The starting design is a nanobody that rests all three of its CDR loops against a GNAT family N-acetyltransferase from Acidobacteriota. Every structure here is a model of the complex, and every binding outcome is predicted from such models rather than measured.

Target sequence: MDALAYRNFASVPRAVNTFDELETARLRLRMFAPGDAFELSAITRDPKVMRYIGEGRPISAQETAANLDSIINAFRRRGFGRWAVIHKDSGRLIGYCGFSTGIPAAGVELAYMLARSFWGYGLATEAARACLRYGFEELRLSAISAITRPSNRRSRRVMEHLAMKFLCEKVYLSYDCVHYSIDRNDFTRDDSTYILHNSRMHDAPA

Starting binder sequence: QVQLVESGGGLVQAGGSLRLSCAASGSTLSDYDVGWYRQAPGKQRELVAAILDFGSTYYADSVKGRFTLSRDNAKNTVYLQMNSLKPEDTAVYYCNVVNNYSYWGQGTQVTVSS

Predicted starting complex, target first:
Amino acid sequence: MDALAYRNFASVPRAVNTFDELETARLRLRMFAPGDAFELSAITRDPKVMRYIGEGRPISAQETAANLDSIINAFRRRGFGRWAVIHKDSGRLIGYCGFSTGIPAAGVELAYMLARSFWGYGLATEAARACLRYGFEELRLSAISAITRPSNRRSRRVMEHLAMKFLCEKVYLSYDCVHYSIDRNDFTRDDSTYILHNSRMHDAPA
Amino acid sequence: QVQLVESGGGLVQAGGSLRLSCAASGSTLSDYDVGWYRQAPGKQRELVAAILDFGSTYYADSVKGRFTLSRDNAKNTVYLQMNSLKPEDTAVYYCNVVNNYSYWGQGTQVTVSS
């Protein structure tokens, strides 16, 4: 049997060009920085937010900082990953949205987490739609997956609003999960605000 | 081409400690959800602990509080620190990417004597 990487661990895609911010009507999706740990830890200590993430329980400030370091390093190495979600009107960091690569059989996976006080306003769908467009148009992905617990109705509703389709059940971390996917050819962009920024180009000396 | 190599197993008395290592070549291990699994004779392989690509951890109830995962990105290695070992922890331990059923290494034997 041939020992090619796609047989064991498929190689993670790598972006050729990196944008440092995606802007929507109400959100800025920017690269994380180490200074975000304090605001992020306020979200990750909420048990309702964390119910369907990892072990399904809140994590410490130290664990949050370690997670943040992992997110930052992966994004810099790959040119994509999880964006910090900033709510424009309040200026607050309210969570993350973007991609993970942890499960090779699932390919590139959409992931999102928002602070509980920002649920119910369509913000997860707004962030995730921008990320799907980025994944298809800039990263040139052929499909994007999302995986969640069956009882996570909020996350499933976001997937359905994004026109993602149920594919199958699978076991993940000893939990029964549902796997959703959307192919590039099924993605339809709309006329909502979507602006890509590369502030490093604008920082060049005069 | 990616290879995972388990090491650090051995014979230890109940209450003792061992640290297992999962070293990778050919890919960056921190891009993946990495799990430690174990298989006792005549039993199915079971997930014991996992460290996700964004750093969160999972532990099976049977090991929670006794086992601790960590990652050393400079060495491209995931560690499983096993404390307060019990005879029930006797098994071959494997590391793998979570949900990657196609390939398994040789594993590393852990034997806990009473």
């Amino acid at each position: 049997m041939d020992a090619l990487a796609y047989r064991n661990f498929a190689s993670v895609p790598r972006a050729v060009n990196t944008f440092d911010e995606l802007e929507t009507a109400r959100l800025r999706l920017r690269m994380f920085a180490p200074g975000d740990a304090f605001e992020l830890s306020a979200i990750t200590r909420d048990p309702k937010v964390m119910r369907y993430i990892g072990e399904g329980r809140p994590i410490s400030a130290q664990e949050t900082a370690a997670n943040l370091d992992s997110i930052i390093n992966a994004f810099r190495r790959r040119g994509f990953g999880r964006w910090a979600v900033i709510h424009k009107d309040s200026g607050r960091l309210i969570g993350y949205c973007g991609f993970s690569t942890g499960i090779p059989a699932a390919g590139v996976e959409l992931a999102y987490m928002l602070a509980r006080s920002f649920w119910g306003y369509g913000l997860a769908t707004e962030a995730a739609r921008a990320c799907l467009r980025y994944g298809f148009e800039e990263l040139r992905l052929s499909a994007i997956s999302a995986i969640t617990r069956p009882s996570n109705r909020r996350s499933r509703r976001v997937m359905e609003h994004l026109a993602m389709k149920f594919l199958c059940e699978k076991v993940y971390l000893s939990y029964d999960c549902v796997h959703y996917s959307i192919d590039r050819n099924d993605f339809t962009r709309d006329d909502s605000t979507y602006i890509l920024h590369n502030s490093r180009m604008h920082d060049a000396p005069a | 081409q990616v290879q995972l190599v388990e090491s650090g197993g051995g014979l230890v008395q109940a209450g003792g400690s061992l640290r297992l290592s999962c070293a990778a070549s050919g890919s960056t291990l921190s891009d993946y959800d990495v799990g430690w699994y174990r298989q006792a004779p005549g039993k199915q392989r079971e997930l014991v602990a996992a460290i996700l690509d964004f750093g969160s951890t999972y532990y099976a109830d049977s090991v929670k509080g006794r086992f601790t995962l960590s990652r050393d990105n400079a060495k491209n290695t995931v560690y499983l620190q096993m404390n307060s070992l019990k005879p029930e922890d006797t098994a071959v331990y494997y590391c793998n990417v979570v949900n990657n059923y196609s390939y398994w290494g040789q594993g590393t034997q852990v034997t806990v004597s009473s």

Residues are numbered sequentially along each chain, not by an antibody scheme. In CDR1, D31 pairs with target R77 and R78, Y32 lies against target F9, V12 and P104, and the backbone of D33 hydrogen-bonds to that of target G102. In CDR2, D53 bonds to the target backbone at T101 and G102, while F54 meets target R82. In CDR3, V97 and V98 cover target F9, P104, Y172 and L173. Each mutant is built on and compared with the template, the best design so far, which changes only when a mutant surpasses it.

The T28→I, F54→D mutant is predicted to bind far more weakly than the template. Binder T28 originally rests on target R77 and F54 on target R82, but the mutant cannot be placed reliably. Although aspartate could in principle pair with arginine, it may be a poor substitute for a broad ring.

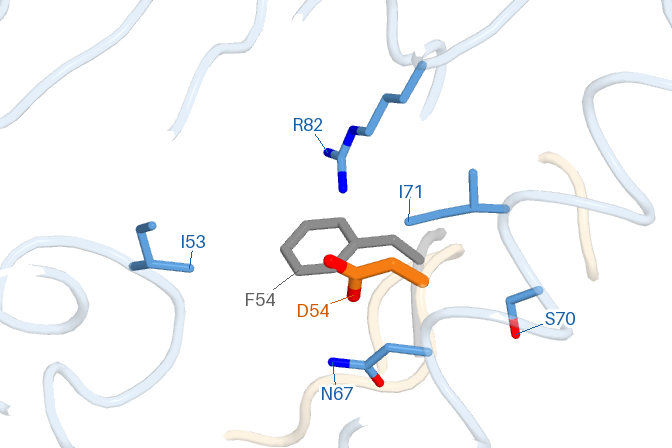
F54→D laid onto the template's pose, with the old side chain gray, the new one orange, and target residues including I71 and R82 blue. Throughout, dashed lines are the polar contacts of just the one model drawn; the text follows the consensus of the predictions, so the two can differ.

With S56→E and Y103→T, predicted binding is roughly preserved. Binder E56 gives up the serine's hydrogen bonds to target N67, while T103 exchanges packing against target R7 for a bond to the backbone of target Y6. The gains and losses appear to cancel, and the template is kept.

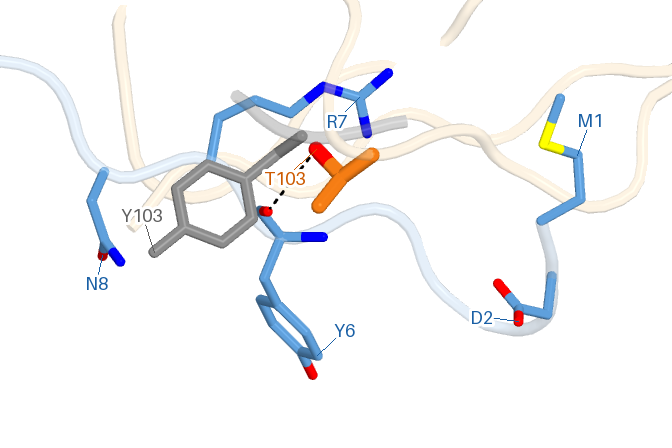
Y103→T beside target Y6, R7 and N8.

For predicted binding, the combination T28→V, F54→Q and V97→M is very harmful. The original side chains lean on target R77, R82 and the F9 and P104 pair, respectively, and no dependable complex emerges once they are replaced. Removal of the ring at binder position 54 is again a possible cause, though it is not isolated.

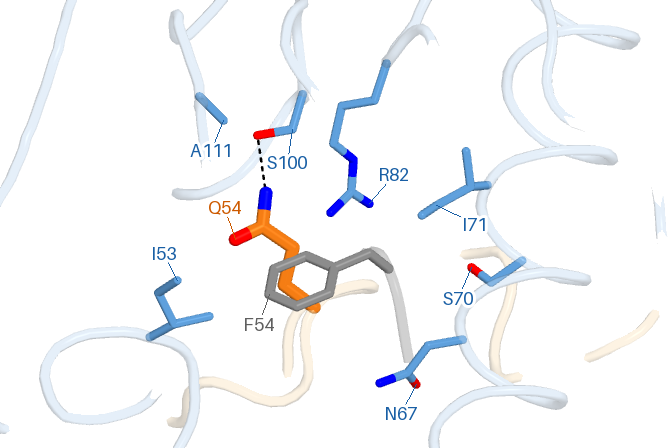
F54→Q near target I53, I71 and R82.

The change to T28→I, F54→W and Y58→L helps predicted binding. Tryptophan retains the contact with target R82 and extends to target I53, N67 and I71, suggesting that the larger ring fills a partly hydrophobic site more completely. Binder I28 still meets target R77, and L58 trades target Y175 for G54. The credit cannot be divided, and all three mutations enter the template. Since I28 is tolerated here, F54→D becomes the likelier cause of the first mutant's failure.

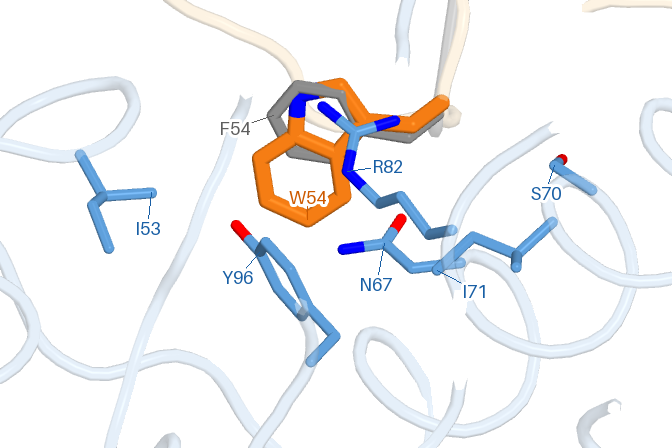
F54→W among target I53, N67, I71 and R82.

Next comes V97→R with V98→F, whose expected binding is much weaker than that of the new template. The two valines touch nonpolar target residues, F9 and P104 for the first and L173 for the second. The mutant has no reliable placement, perhaps because a charge and a bulky ring fit badly where compact side chains lay.

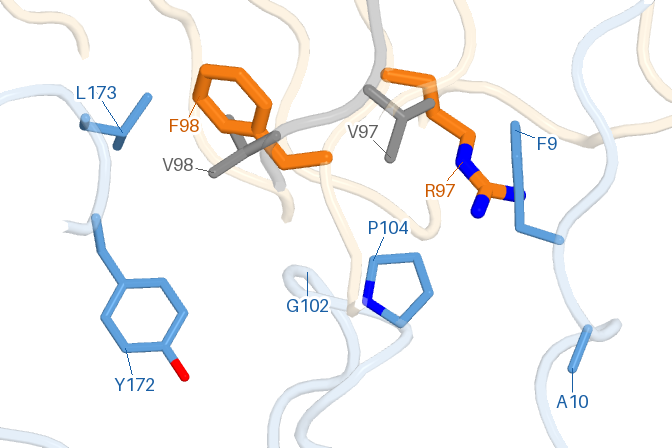
V97→R and V98→F laid onto the template's pose, near target F9, P104 and L173.

In the D53→S, L58→A mutant, computed binding is greatly diminished. Binder D53 bonds to the backbone of target T101, and L58 covers target G54, E55 and L173. Both replacements are shorter and may fail to reach these partners, although the model is too uncertain to show it.

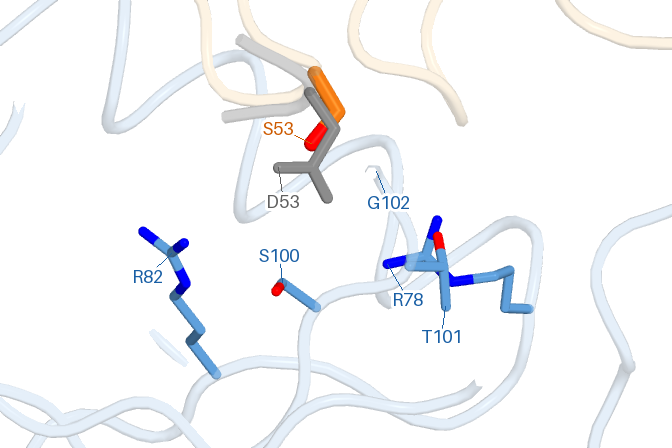
D53→S beside target R78, T101 and G102.

For modelled binding, D33→Y, V98→I and Y103→R are together highly detrimental. Binder Y33 keeps the backbone bond to target G102 and adds target I103, while I98 stays on target L173. Binder R103 finds no steady partner where tyrosine only grazed the target, and contacts with target Y6 and G54 lapse elsewhere. These modest differences do not explain so large a decline.

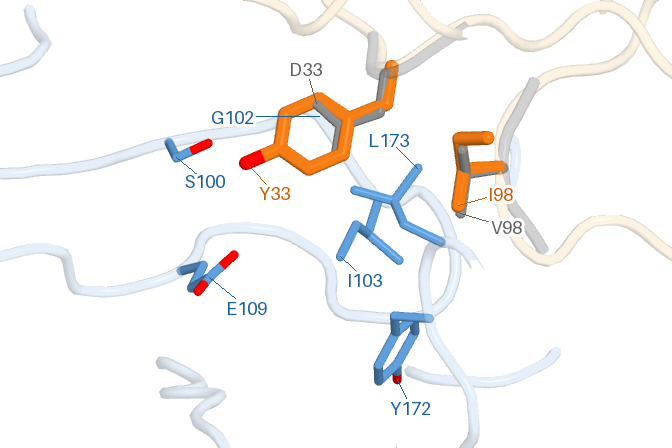
D33→Y and V98→I near target G102, I103 and L173.

Introducing D33→N, G55→S and V97→L hurts predicted binding severely. The nanobody shifts, and its N33 lies against target L173, with the backbone bond to target G102 gone. Binder L97 keeps target P104 but loses F9. A new bond from binder S55 to the backbone of target E55 apparently cannot compensate for the displacement of CDR1.

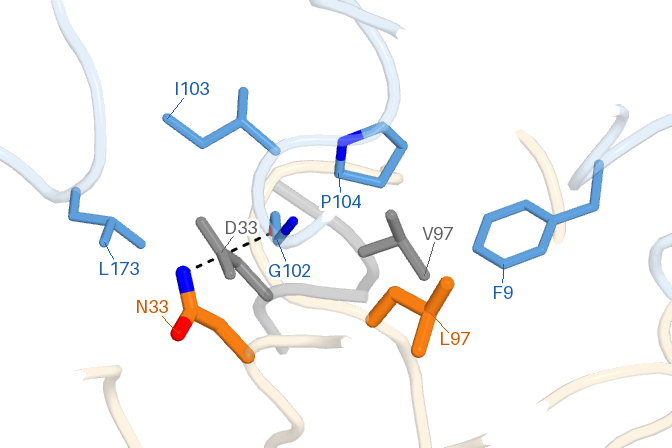
D33→N and V97→L with target F9, G102, P104 and L173.

The mutant carrying Y32→R, D53→A and N100→L is expected to bind far less well than the template. In the template, Y32 and N100 both touch target F9, and Y32 and D53 bond to the target backbone at A10 and T101. No credible arrangement is found for the mutant, plausibly because arginine cannot reproduce the ring's packing and alanine has no side chain capable of hydrogen bonding.

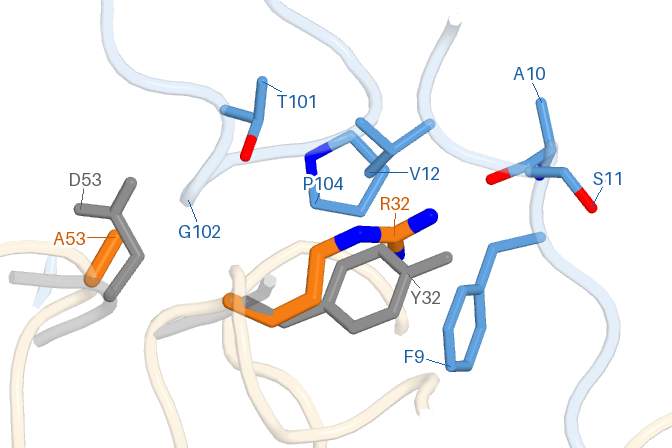
Y32→R and D53→A laid onto the template's pose, near target F9, A10, T101 and G102.

With D31→Y and N96→D, predicted binding is sharply reduced. Binder Y31 still touches target V12, R77 and R78, but it cannot form the aspartate's salt bridges to the two arginines. Binder D96 turns a hydrogen bond with target R7 into a salt bridge. That gain seems too small to offset the lost charge pairing, especially as binder I28 and S30 also let go of target R77.

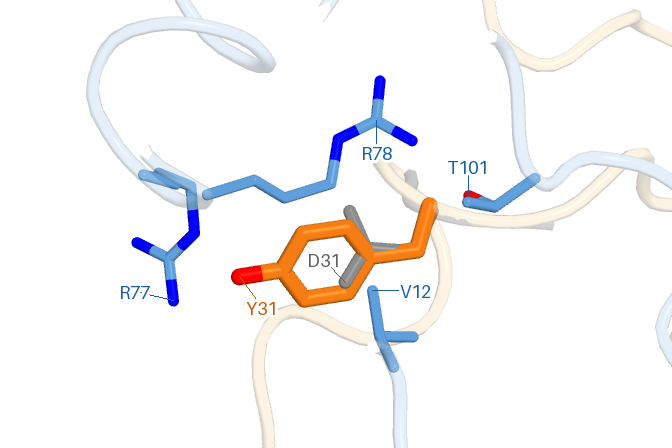
D31→Y beside target V12, R77 and R78.

For computed binding, the set Y32→M, G55→H and V97→L is harmful. Methionine loses the tyrosine's hold on target F9, A10, V12 and P104, and binder L97 only brushes P104. The nanobody moves, with its H55 reaching target E63 and its D31 parting from target R77. Both mutants containing L97 shift and lose that position's contact with target F9, which suggests that valine fits better.

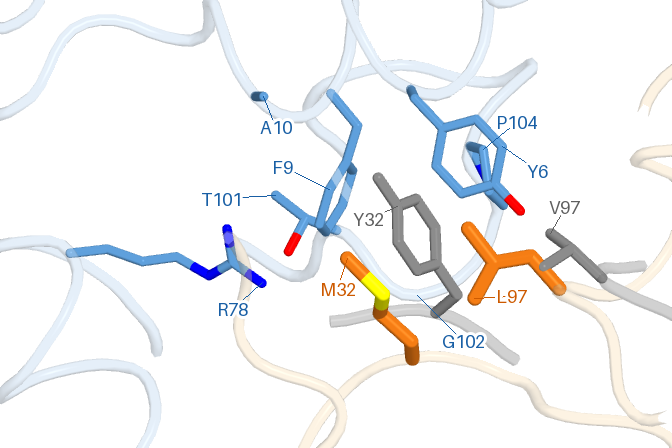
Y32→M and V97→L near target F9, R78, G102 and P104.

Combining Y32→L, D33→N and S56→R badly hurts predicted binding. The template uses the ring of Y32 for packing, and its backbone at positions 33 and 56 for bonds to target G102 and N67. The mutant's position is unresolved, so its contacts are unknown, but the result is consistent with a need for tyrosine at binder position 32.

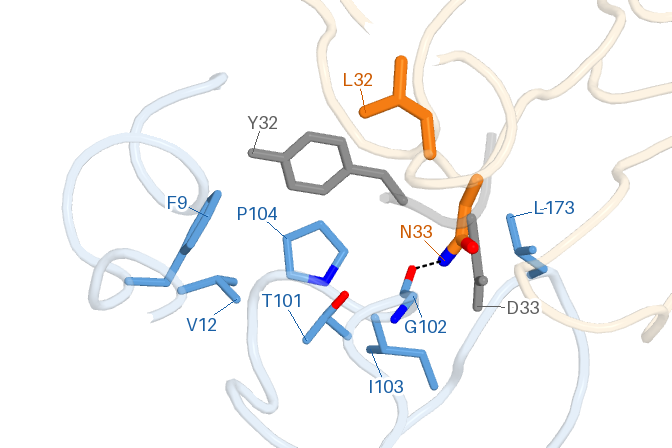
Y32→L and D33→N with target F9, V12, G102 and P104.

The next mutant pairs D31→K with Y59→E, and its modelled binding is far weaker than the template's. No trustworthy complex results, but charge repulsion is a reasonable inference. Lysine replaces an aspartate that faces target R77 and R78, and glutamate arrives at a position whose backbone bonds to target E55.

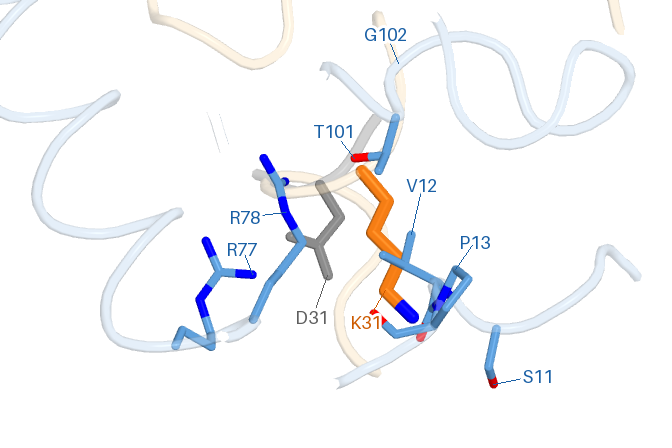
D31→K laid onto the template's pose, beside target V12, R77 and R78.

In the Y32→F, D33→W, L58→R mutant, expected binding falls steeply. Phenylalanine lacks the hydroxyl that bonds to target A10, tryptophan adds bulk beside target G102, and arginine replaces a leucine resting on target G54, E55 and L173. Any of these could contribute, and the model offers no settled geometry to distinguish them.

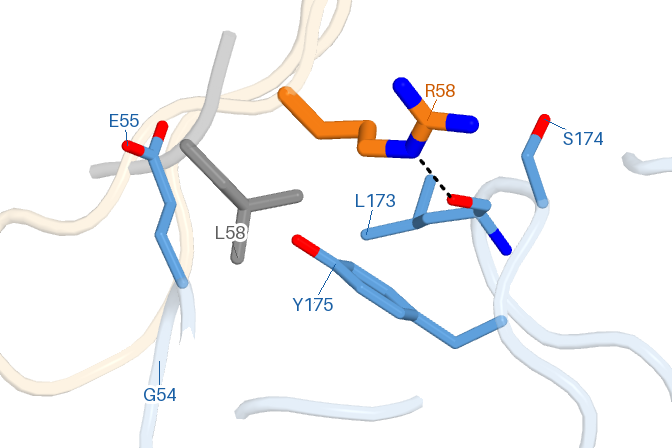
L58→R near target G54, E55, L173 and Y175.

For predicted binding, I28→D, L58→R and Y103→V are jointly unfavorable. Binder D28 converts packing against target R77 into a salt bridge, and R58 gains hydrogen bonds to target Y175 and the backbone of target L173. Binder V103 remains peripheral, while Y32 loses its bond to target A10. The contacts do not clearly account for the decline, though the new polar pairs may not repay the cost of shedding water.

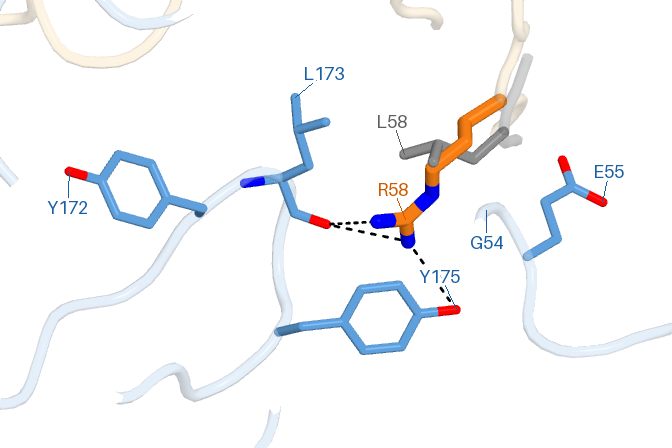
L58→R with target E55, Y172, L173 and Y175.

The S56→M and N100→Y pair improves predicted binding. Methionine keeps the backbone bond to target N67 and adds packing against target I53, G54 and I59, apparently extending the nonpolar contact begun by binder W54. Binder Y100 lies against target Y6, whereas asparagine touched target F9, and binder D53 gains a salt bridge to target R78. Either mutation could be responsible, and both join the template.

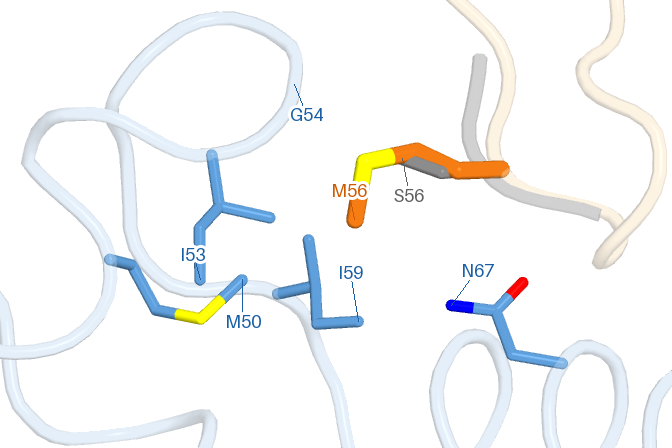
S56→M among target I53, G54, I59 and N67.

The D33→G, L58→Y, N99→D mutant is computed to bind more strongly than this updated template. Glycine preserves the backbone bond to target G102, which needs no side chain. The restored Y58 covers target G54, L173 and Y175, while binder D99 loses the bond to target V171 and only skims the surface. CDR1 also readjusts, as S27 bonds to target R14 and S30 engages target R77 and R78, though I28 and D31 release R77. All three mutations are adopted, with their separate effects unknown.

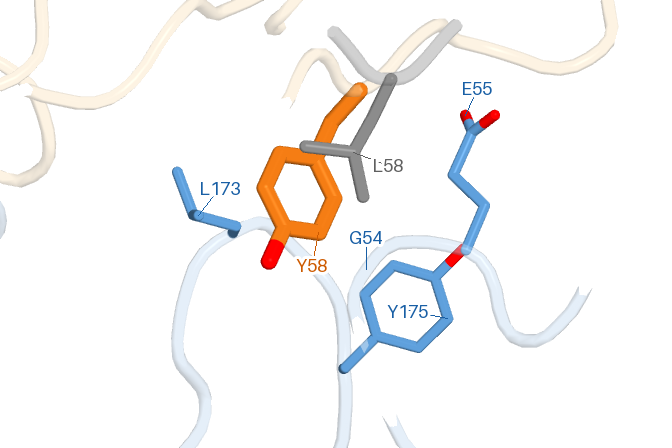
L58→Y beside target G54, E55, L173 and Y175.

With G33→N and D99→G, predicted binding is much diminished. The template's G33 bonds to target G102 while its D99 makes little contact, and the mutant cannot be positioned with any certainty. Every mutant containing N33 fares poorly, which casts suspicion on asparagine, although glycine at position 99 could also loosen CDR3.

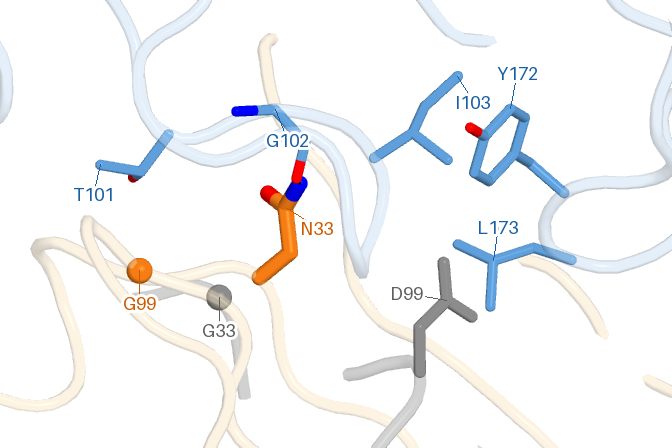
G33→N and D99→G near target G102, I103 and Y172.

The best design overall carries T28→I, D33→G, F54→W, S56→M, N99→D and N100→Y, with position 58 returned to its original tyrosine. It is predicted to bind far better than the starting design, and its interface is modelled with confidence.

Final binder sequence: QVQLVESGGGLVQAGGSLRLSCAASGSILSDYGVGWYRQAPGKQRELVAAILDWGMTYYADSVKGRFTLSRDNAKNTVYLQMNSLKPEDTAVYYCNVVDYYSYWGQGTQVTVSS

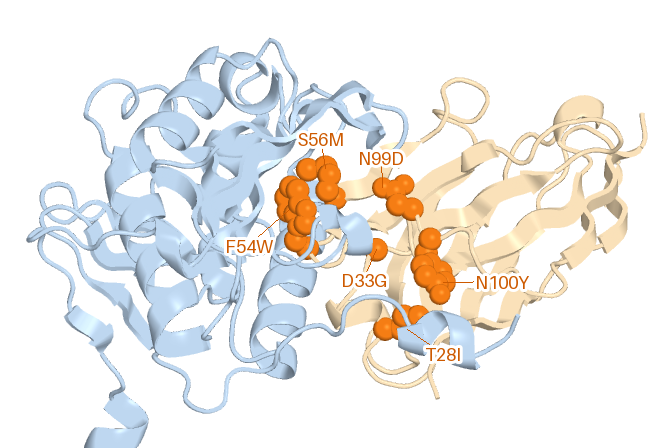
The final complex, with the target pale blue, the binder pale orange, and side chains that differ from the start shown as orange spheres.

The predictions favor a binder that holds the target's T101 and G102 backbone through D53 and the main chain at positions 31 and 33. Glycine suffices at 33, where asparagine and large rings appear only in poorer mutants. Binder position 31 suits an aspartate, facing target arginines (R14 in the final model), while Y32 and a compact V97 cover target F9 and P104. In CDR2, the models prefer a large aromatic at 54 against target I53, I71 and R82, with methionine nearby at 56. Binder Y58 and V98 cover target L173, and Y100 meets target Y6 and F9.

Because the mutations are always grouped, these preferences remain inferences. The predictions argue against a positive charge at binder position 31, polar replacements at 54, larger side chains at 97, and the removal of Y32 or D53. They also suggest that a new salt bridge is a poor trade when it disturbs the existing contacts of CDR1.